# Refining a minibinder against a putative oxidoreductase

The target is a putative oxidoreductase from Mycobacteriales, and the sequence used here may represent one domain of it. Its binding site comprises a β-strand, neighbouring helices and a short loop leading into the strand.

Target sequence: MVRPLEGRVAFITGAARGQGRAHAVRLAADGANVIAVDVCEQIASVPYPLGTVDDLAETAKLVEDTGARIVARQGDVRDRASLSAAVQAGVDEFGRLDIVVANAGIAPMQSGEDGWRDVIDVNLTGVYHTVEVAIPAMVDQGTGGSIVLISSAAGLAGIGSTDAGLLAMPPPNTGSSD

Starting binder, 72 residues: DNGLTVEPISEGPIESTYKVVMNGYDIDMTVTLLPPLDEAHKDVTRLAIDLLAKRRGEKKEVPIDVLLIIHQ

All structures and outcomes below are model predictions, plausible but untested by experiment.

In the starting complex, the binder's fifth strand paired with the target strand, with Asp65, Leu67, Ile69 and His71 forming backbone hydrogen bonds along target Gly145 to Ala153. Other binder strands lay against the target helix running from Tyr128 to Asp140. Each design was made from, and compared with, the best one so far, called the baseline.

## N2D

Asn2, in the binder's N-terminal loop, had no stable contact with the target. Replacing it with aspartate was predicted to improve binding, and this design became the baseline. Asp2 only grazed target Tyr128, but the binder shifted and its Pro63 gained a backbone hydrogen bond to target Gly145. Any benefit was probably indirect.

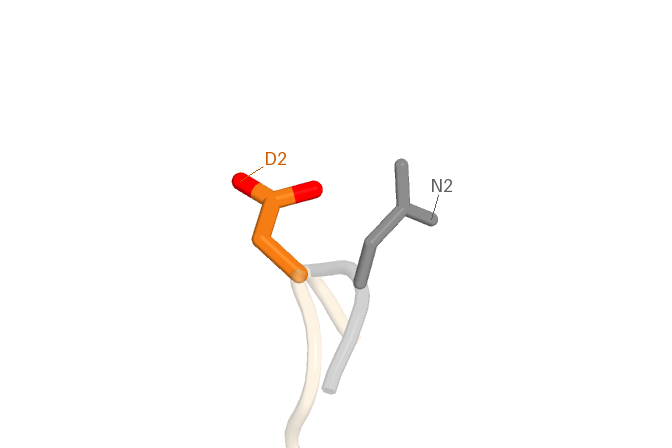
N2D is shown with the old binder overlaid on the new pose, the old side chain gray and the new one orange; target residues, blue in these close-ups, are too distant to appear here. Dashes in these pictures mark polar contacts in a single prediction; a bond that most other predictions lack is treated as absent in the text.

## D2N and A40S

This design restored asparagine in place of Asp2, which brushed target Tyr128, and put serine at Ala40, a loop residue with no steady target contact. Predicted binding was essentially unchanged, and the baseline was kept. Neither new residue engaged the target, and the result casts doubt on the importance of Asp2 itself.

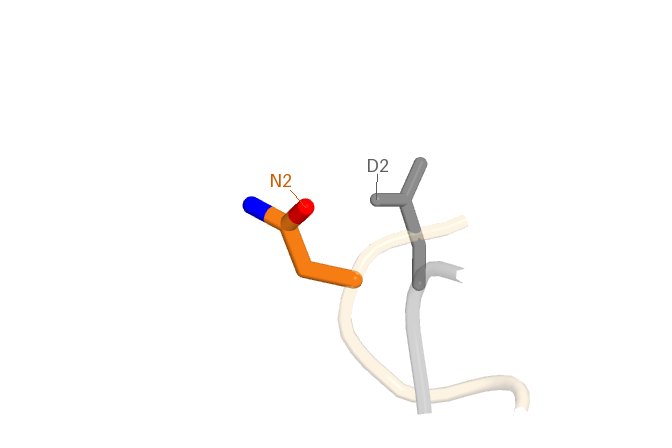
D2N is shown, with no target residue near enough to draw.

## Y25R and D65S

Tyr25, on the binder's third strand, packed against target Pro136 and Val139 and hydrogen-bonded to Asp140. Asp65 paired through its backbone with target Gly145 and Ile147. With arginine and serine in their places, predicted affinity fell.

Ser65 preserved the pairing. Arg25 kept the Val139 contact and formed a salt bridge with Asp140, but lost Pro136. Binder Arg55 gave up its own salt bridge to Asp140 for a hydrogen bond to that residue's backbone, and joined binder Ala53 against Val139. Exchanging one salt bridge for another may not have repaid the loss of the aromatic ring, although D65S could also have been responsible.

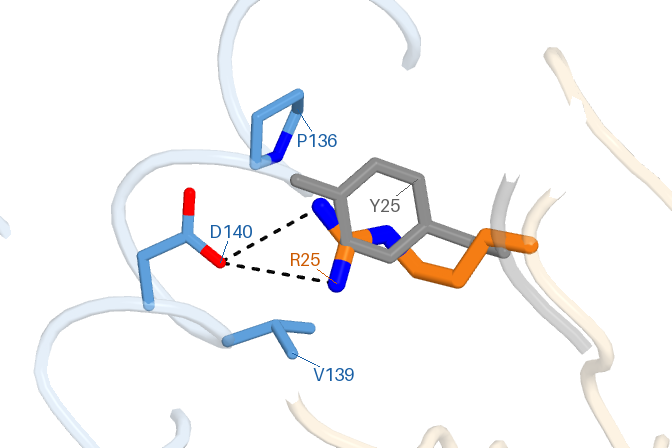
Y25R is shown beside target Pro136, Val139 and Asp140, with the old binder overlaid on the new pose.

## T17K and D65R

Thr17, on the binder's second strand, made no lasting target contact, while Asp65 was paired with target Gly145 and Ile147. Their substitution by lysine and arginine was expected to reduce affinity. Lys17 found no partner and Arg65 retained the backbone bonds, so the contacts do not explain the loss.

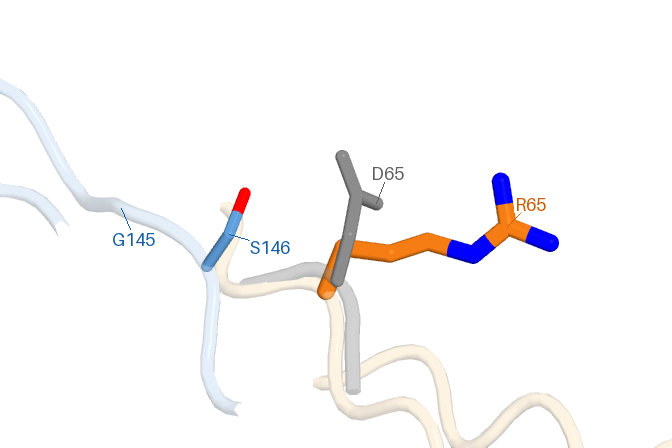
D65R is shown beside target Gly145 and Ser146.

## M22L and L47Y

Met22, on the binder's second strand, lay against target Glu132 and Ile135, whereas Leu47, on the fourth, had no steady partner. With leucine at 22 and tyrosine at 47, predicted affinity rose, and both substitutions entered the baseline.

The binder moved, bringing Leu22 against target Tyr128 and Tyr47 against target Pro172. Binder Pro63 lost its bond to Gly145, and binder Ile64 left Ile135. Leucine packs well on aromatic rings, as tyrosine does on proline, so either new contact could have outweighed these losses.

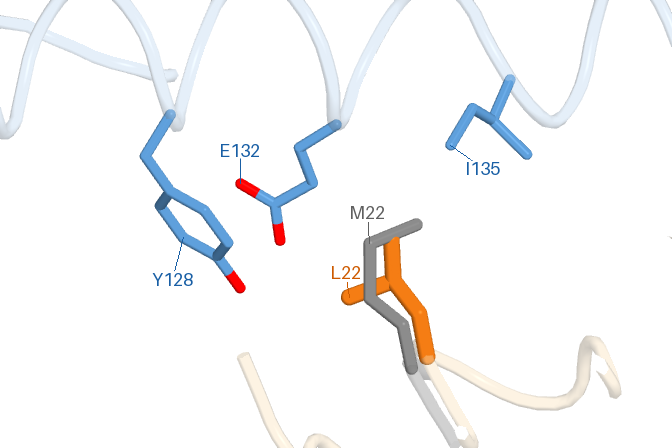
M22L is shown with target Tyr128, Glu132 and Ile135.

## N23G and V31W

In the baseline, binder loop residue Asn23 hydrogen-bonded to target Glu132, and Val31, on the third strand, just reached target Pro172. The design with glycine and tryptophan at these positions was predicted to bind worse. Trp31 spread across target Met169, Pro171 and Pro172, but Gly23 lost contact. The extra packing may not have compensated for a missing hydrogen bond and a more flexible loop.

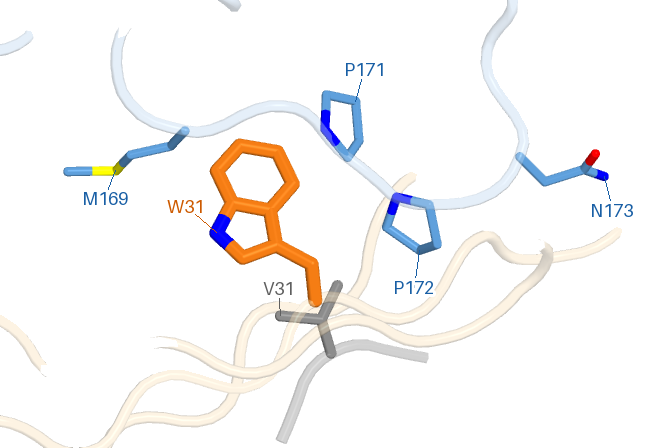
V31W is shown with target Met169, Pro171, Pro172 and Asn173.

## D38S

Asp38 sat in a binder loop without a stable target contact. Changing it to serine left predicted binding about the same, and the baseline stood. The pose shifted, but Ser38 also stayed off the target, suggesting that this charge mattered little.

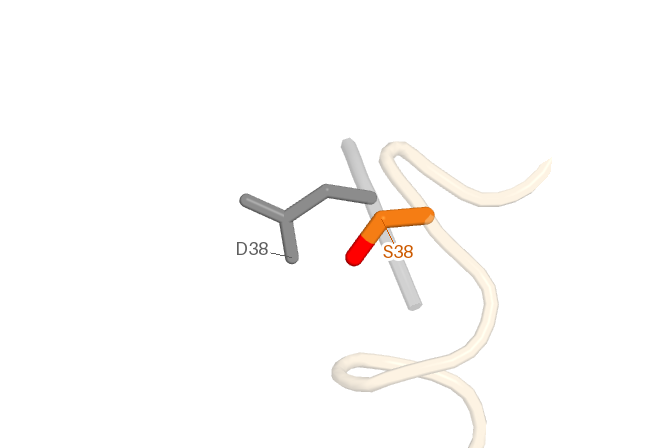
D38S is shown, with no target residue within drawing range.

## V66A

Val66, on the binder's pairing strand, packed against target Ile147 and Leu149. Shortening it to alanine reduced predicted affinity. Ala66 reached Ile147 but not Leu149. As the binder shifted, its Leu22 and Tyr25 met target Ile135 and its Asn23 packed against Glu132, without making up the difference. Valine probably served both by covering hydrophobic surface and by favoring strand geometry, as β-branched residues do.

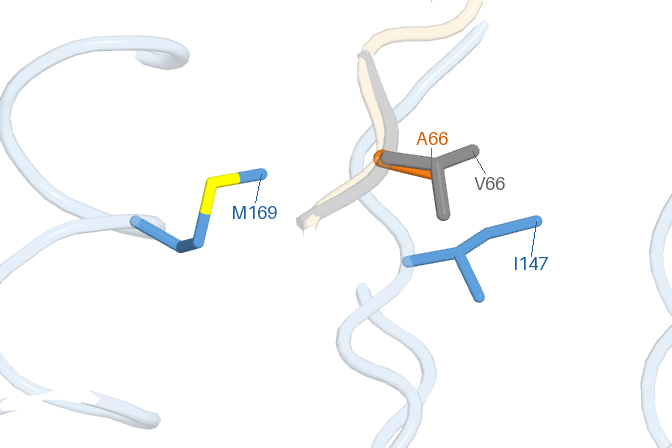
V66A is shown near target Ile147 and Met169, with the old binder overlaid on the new pose.

## V62L and D65S

Binder Val62 rested on target Val139 and Gly142, near the helix end, and Asp65 paired with target Gly145 and Ile147. With leucine at 62 and serine at 65, predicted affinity fell sharply.

Leu62 kept the old contacts and added target Thr143, Ser65 stayed paired, and binder Pro63 regained its bond to Gly145. These contacts do not account for the decline. Every design that replaced Asp65 fared worse, which hints at a role for its side chain, but each carried another substitution.

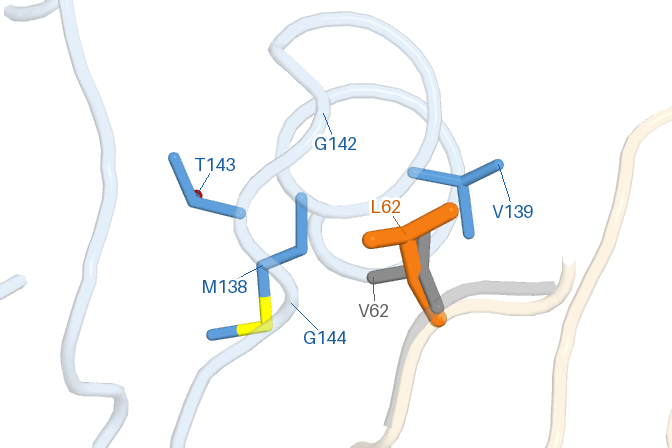
V62L is shown with target Met138, Val139, Gly142, Thr143 and Gly144.

## L67G

Binder Leu67 formed backbone hydrogen bonds with target Ile147 and Leu149. Substituting glycine was expected to reduce affinity. The pose shifted, though Gly67 retained those bonds. The leucine side chain therefore seemed to contribute something beyond the pairing, perhaps by supporting the strand within the binder's fold.

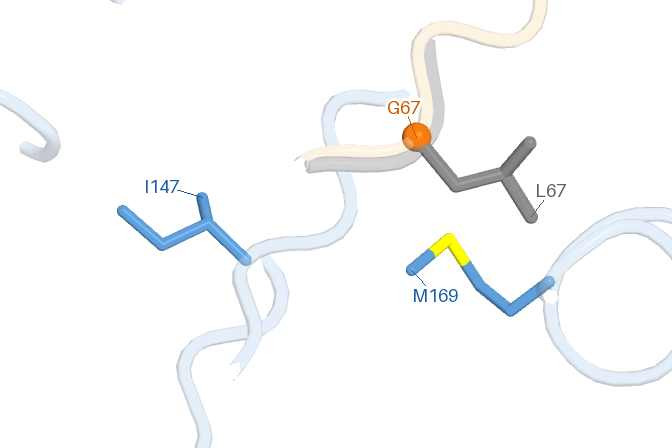
L67G is shown near target Ile147 and Met169, with the old binder overlaid on the new pose.

## L4M, A53V and L67Y

Leu4, on the binder's first strand, packed against target Tyr128. Ala53, on the fourth, skimmed target Val139, and Leu67 paired with target Ile147 and Leu149. Introducing methionine, valine and tyrosine, respectively, greatly reduced predicted binding.

Met4 scarcely reached Tyr128, Val53 pressed against Val139, and Tyr67 kept the pairing. Looser packing on Tyr128 was one possible cause, but added bulk at 53 or 67 could also have contributed.

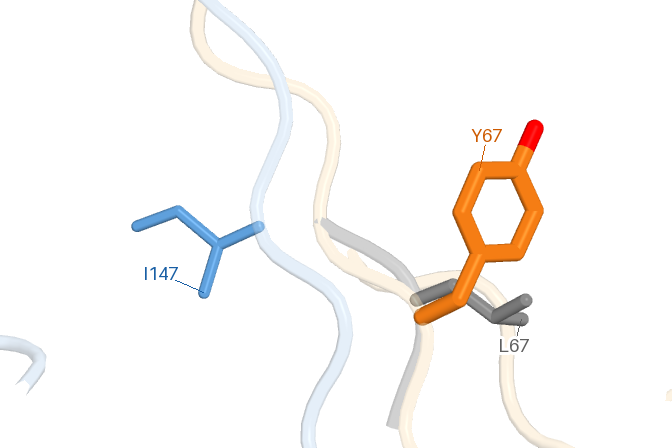
L67Y is shown beside target Ile147.

## E11D and L22M

Glu11, on the binder's first strand, lightly touched target Asn173 and Gly175, while Leu22 packed against target Tyr128. Shortening the former to aspartate and returning the latter to methionine lowered predicted affinity.

Asp11 lost contact. The binder shifted, Met22 returned to target Glu132 and Ile135, and binder Ile64 again met Ile135. This reversal supported a preference for leucine at 22, although E11D prevented a clean comparison.

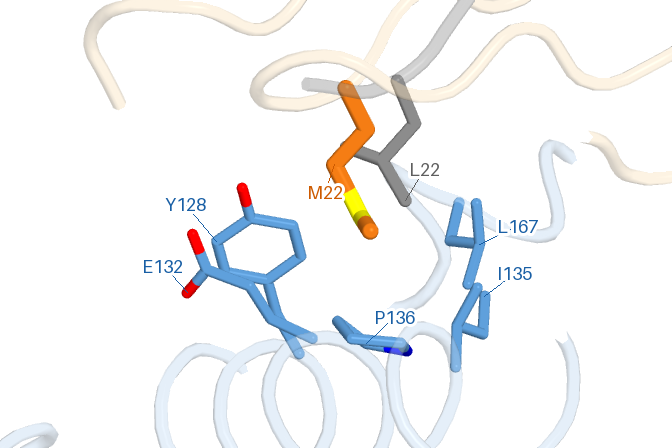
L22M is shown with target Tyr128, Glu132, Ile135, Pro136 and Leu167.

## D1V, E11N and L67W

Binder Asp1 grazed target Arg80 and Glu132, Glu11 grazed target Asn173 and Gly175, and Leu67 was paired with the target strand. The design carrying valine, asparagine and tryptophan in their places was predicted to bind worse. Val1 and Asn11 had no steady contacts, and Trp67 kept the backbone bonds without adding packing on the target. The loss could not be assigned to one substitution.

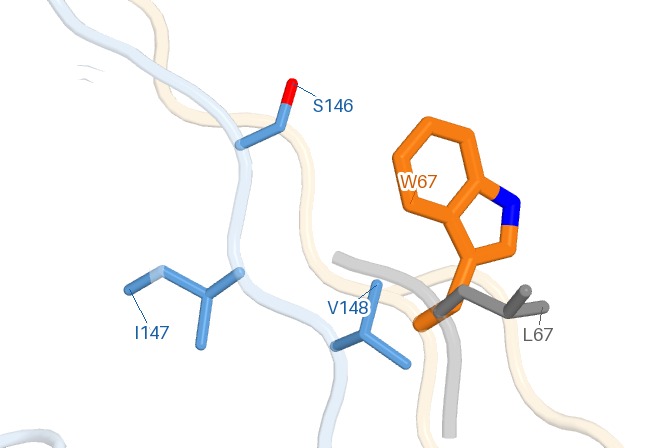
L67W is shown with target Ser146, Ile147 and Val148.

## L4V and L51F

Binder Leu4 lay against target Tyr128, and Leu51, on the fourth strand, made marginal contact with target Ile135. With valine at 4 and phenylalanine at 51, predicted affinity fell.

Val4 still packed on Tyr128, and Phe51 engaged target Val131 and Ile135. However, the binder shifted and its Leu22 moved from Tyr128 to Ile135. Either the shorter valine or the rigid phenyl ring may have disturbed the fit along the helix.

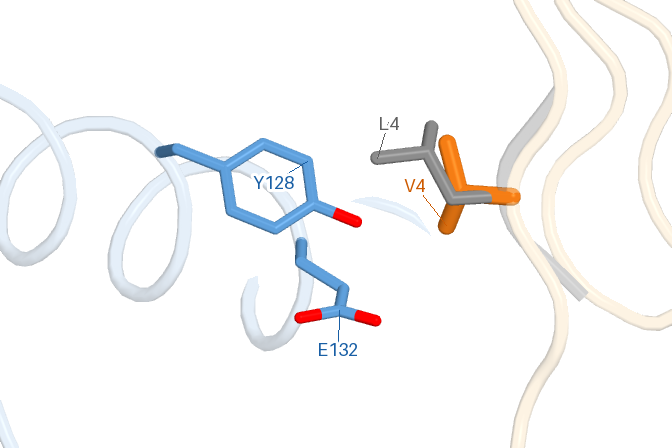
L4V is shown with target Tyr128 and Glu132, with the old binder overlaid on the new pose.

## L4E and Y18M

Here glutamate replaced binder Leu4, which packed on target Tyr128, and methionine replaced Tyr18, a second-strand residue without a steady target contact. Predicted binding was reduced. Neither new residue engaged the target, and in the shifted pose binder Asn23 lost its hydrogen bond to Glu132. A carboxylate is probably a poor substitute for leucine beside an aromatic ring and an acidic residue, though Y18M may have played a part.

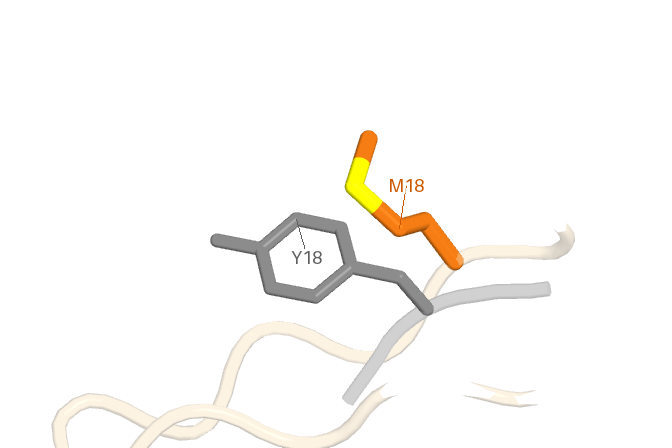
Y18M is shown with the old binder overlaid on the new pose and no target residue close enough to draw.

## L22V, L67R and I69T

Binder Leu22 packed against target Tyr128, while Leu67 and Ile69 paired with target Ile147, Leu149 and Ser151. Their replacement by valine, arginine and threonine was expected to reduce affinity severely. The model could not place the binder reliably, so no new contacts could be assigned. Making the pairing strand more polar while shortening residue 22 may have weakened both parts of the interface.

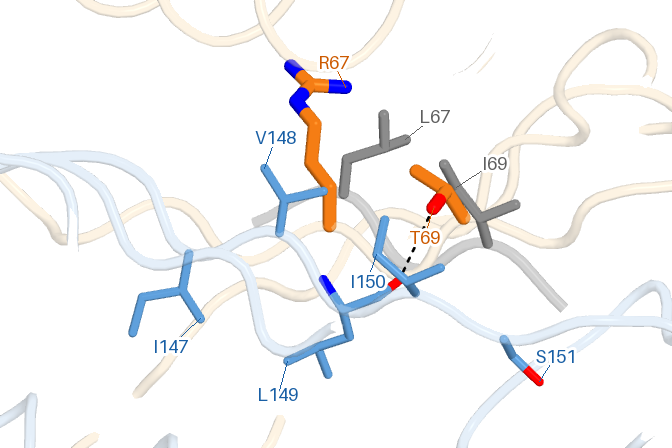
I69T and L67R are shown along target Ile147, Val148, Leu149, Ile150 and Ser151.

## I27M and A53Y

Ile27, on the binder's third strand, brushed target Ile135, and Ala53 brushed target Val139. With methionine and tyrosine at these positions, the design was predicted to bind much worse.

Met27 remained marginal, while Tyr53 packed against Val139. The binder shifted, and its Val62 lost Val139 even as its Pro63 bonded to Gly145. Both enlargements of Ala53 accompanied large losses, suggesting limited room there, although neither was tested alone.

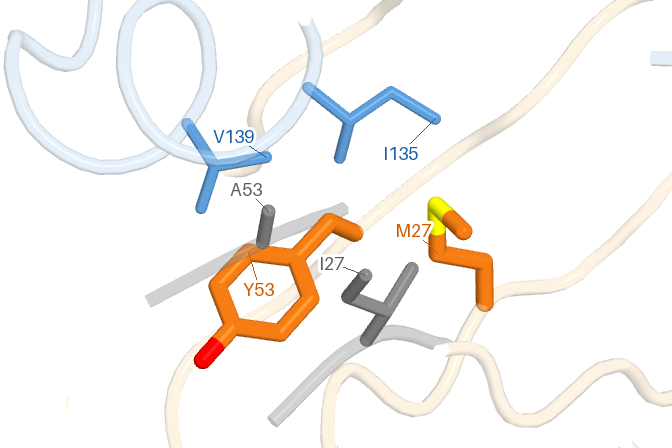
A53Y and I27M are shown with target Ile135 and Val139.

## D1S, L51M and R55K

Binder Asp1 lightly touched target Arg80 and Glu132, Leu51 just reached target Ile135, and Arg55, on the fourth strand, formed a salt bridge with target Asp140. Substituting serine, methionine and lysine was expected to enhance affinity, and all three were retained.

Ser1 had no steady contact, and Lys55 only skimmed Val139 and Asp140. Met51 packed against Ile135, while binder Val62 added target Gly144 and Pro63 recovered its bond to Gly145. Flexible methionine may have fitted the helix better than leucine or phenylalanine, but its effect was not isolated. The salt bridge appeared dispensable in this combination.

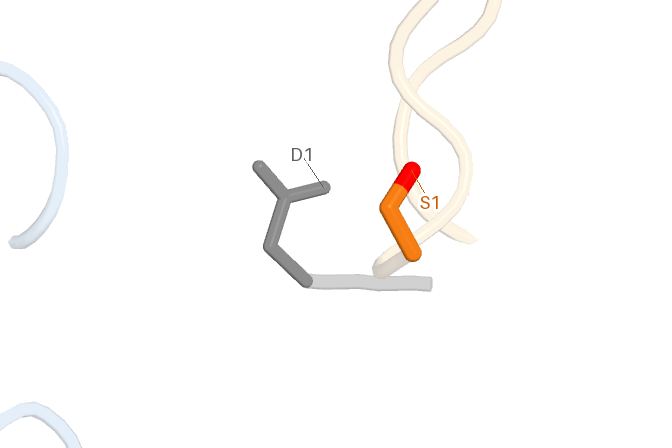
D1S is shown with the old binder overlaid on the new pose and no target residue near enough to appear.

## The final design

The best design overall carried D1S, N2D, M22L, L47Y, L51M and R55K. Its interface was modelled with confidence, and it was predicted to bind far better than the starting binder.

Final sequence: SDGLTVEPISEGPIESTYKVVLNGYDIDMTVTLLPPLDEAHKDVTRYAIDMLAKKRGEKKEVPIDVLLIIHQ

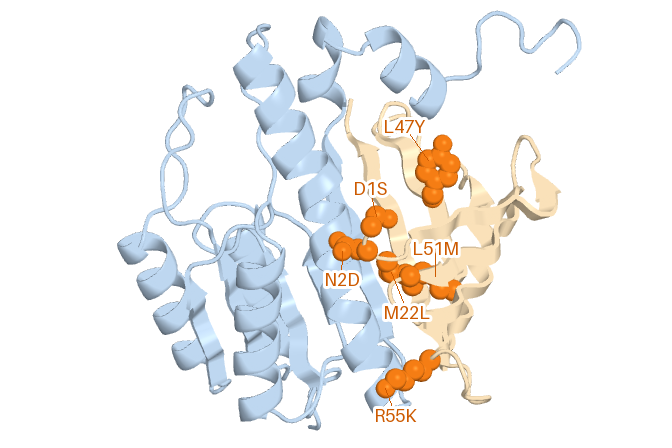
The final complex is shown with the target pale blue, the binder pale orange and the side chains that differ from the start as orange spheres.

## What the target wants from a binder

The predictions favored a binder strand paired along target Gly145 to Ala153 through the backbones of Pro63, Asp65, Leu67, Ile69 and His71. Between these, hydrophobic side chains supplied the packing: Ile64 on target Met138 and Ile147, Val66 on Ile147 and Leu149, Leu68 on Leu149, and Ile70 on Ala153. Single substitutions supported valine over alanine at 66 and leucine over glycine at 67.

Along the target helix, the favored arrangement placed binder Leu4 and Leu22 on Tyr128, flexible Met51 on Ile135, and compact Val62 on Val139 and the adjoining loop. Binder Asn23 hydrogen-bonded to Glu132, while Tyr25 combined aromatic packing with a hydrogen bond to Asp140. These preferences were less certain, because they came from combined substitutions.

The predictions argued against trimming Val66, enlarging Ala53, or replacing Leu4, Asp65 or Leu67, even when backbone pairing survived. Additional contacts alone were a poor guide, since larger side chains often touched more of the target in designs predicted to bind worse.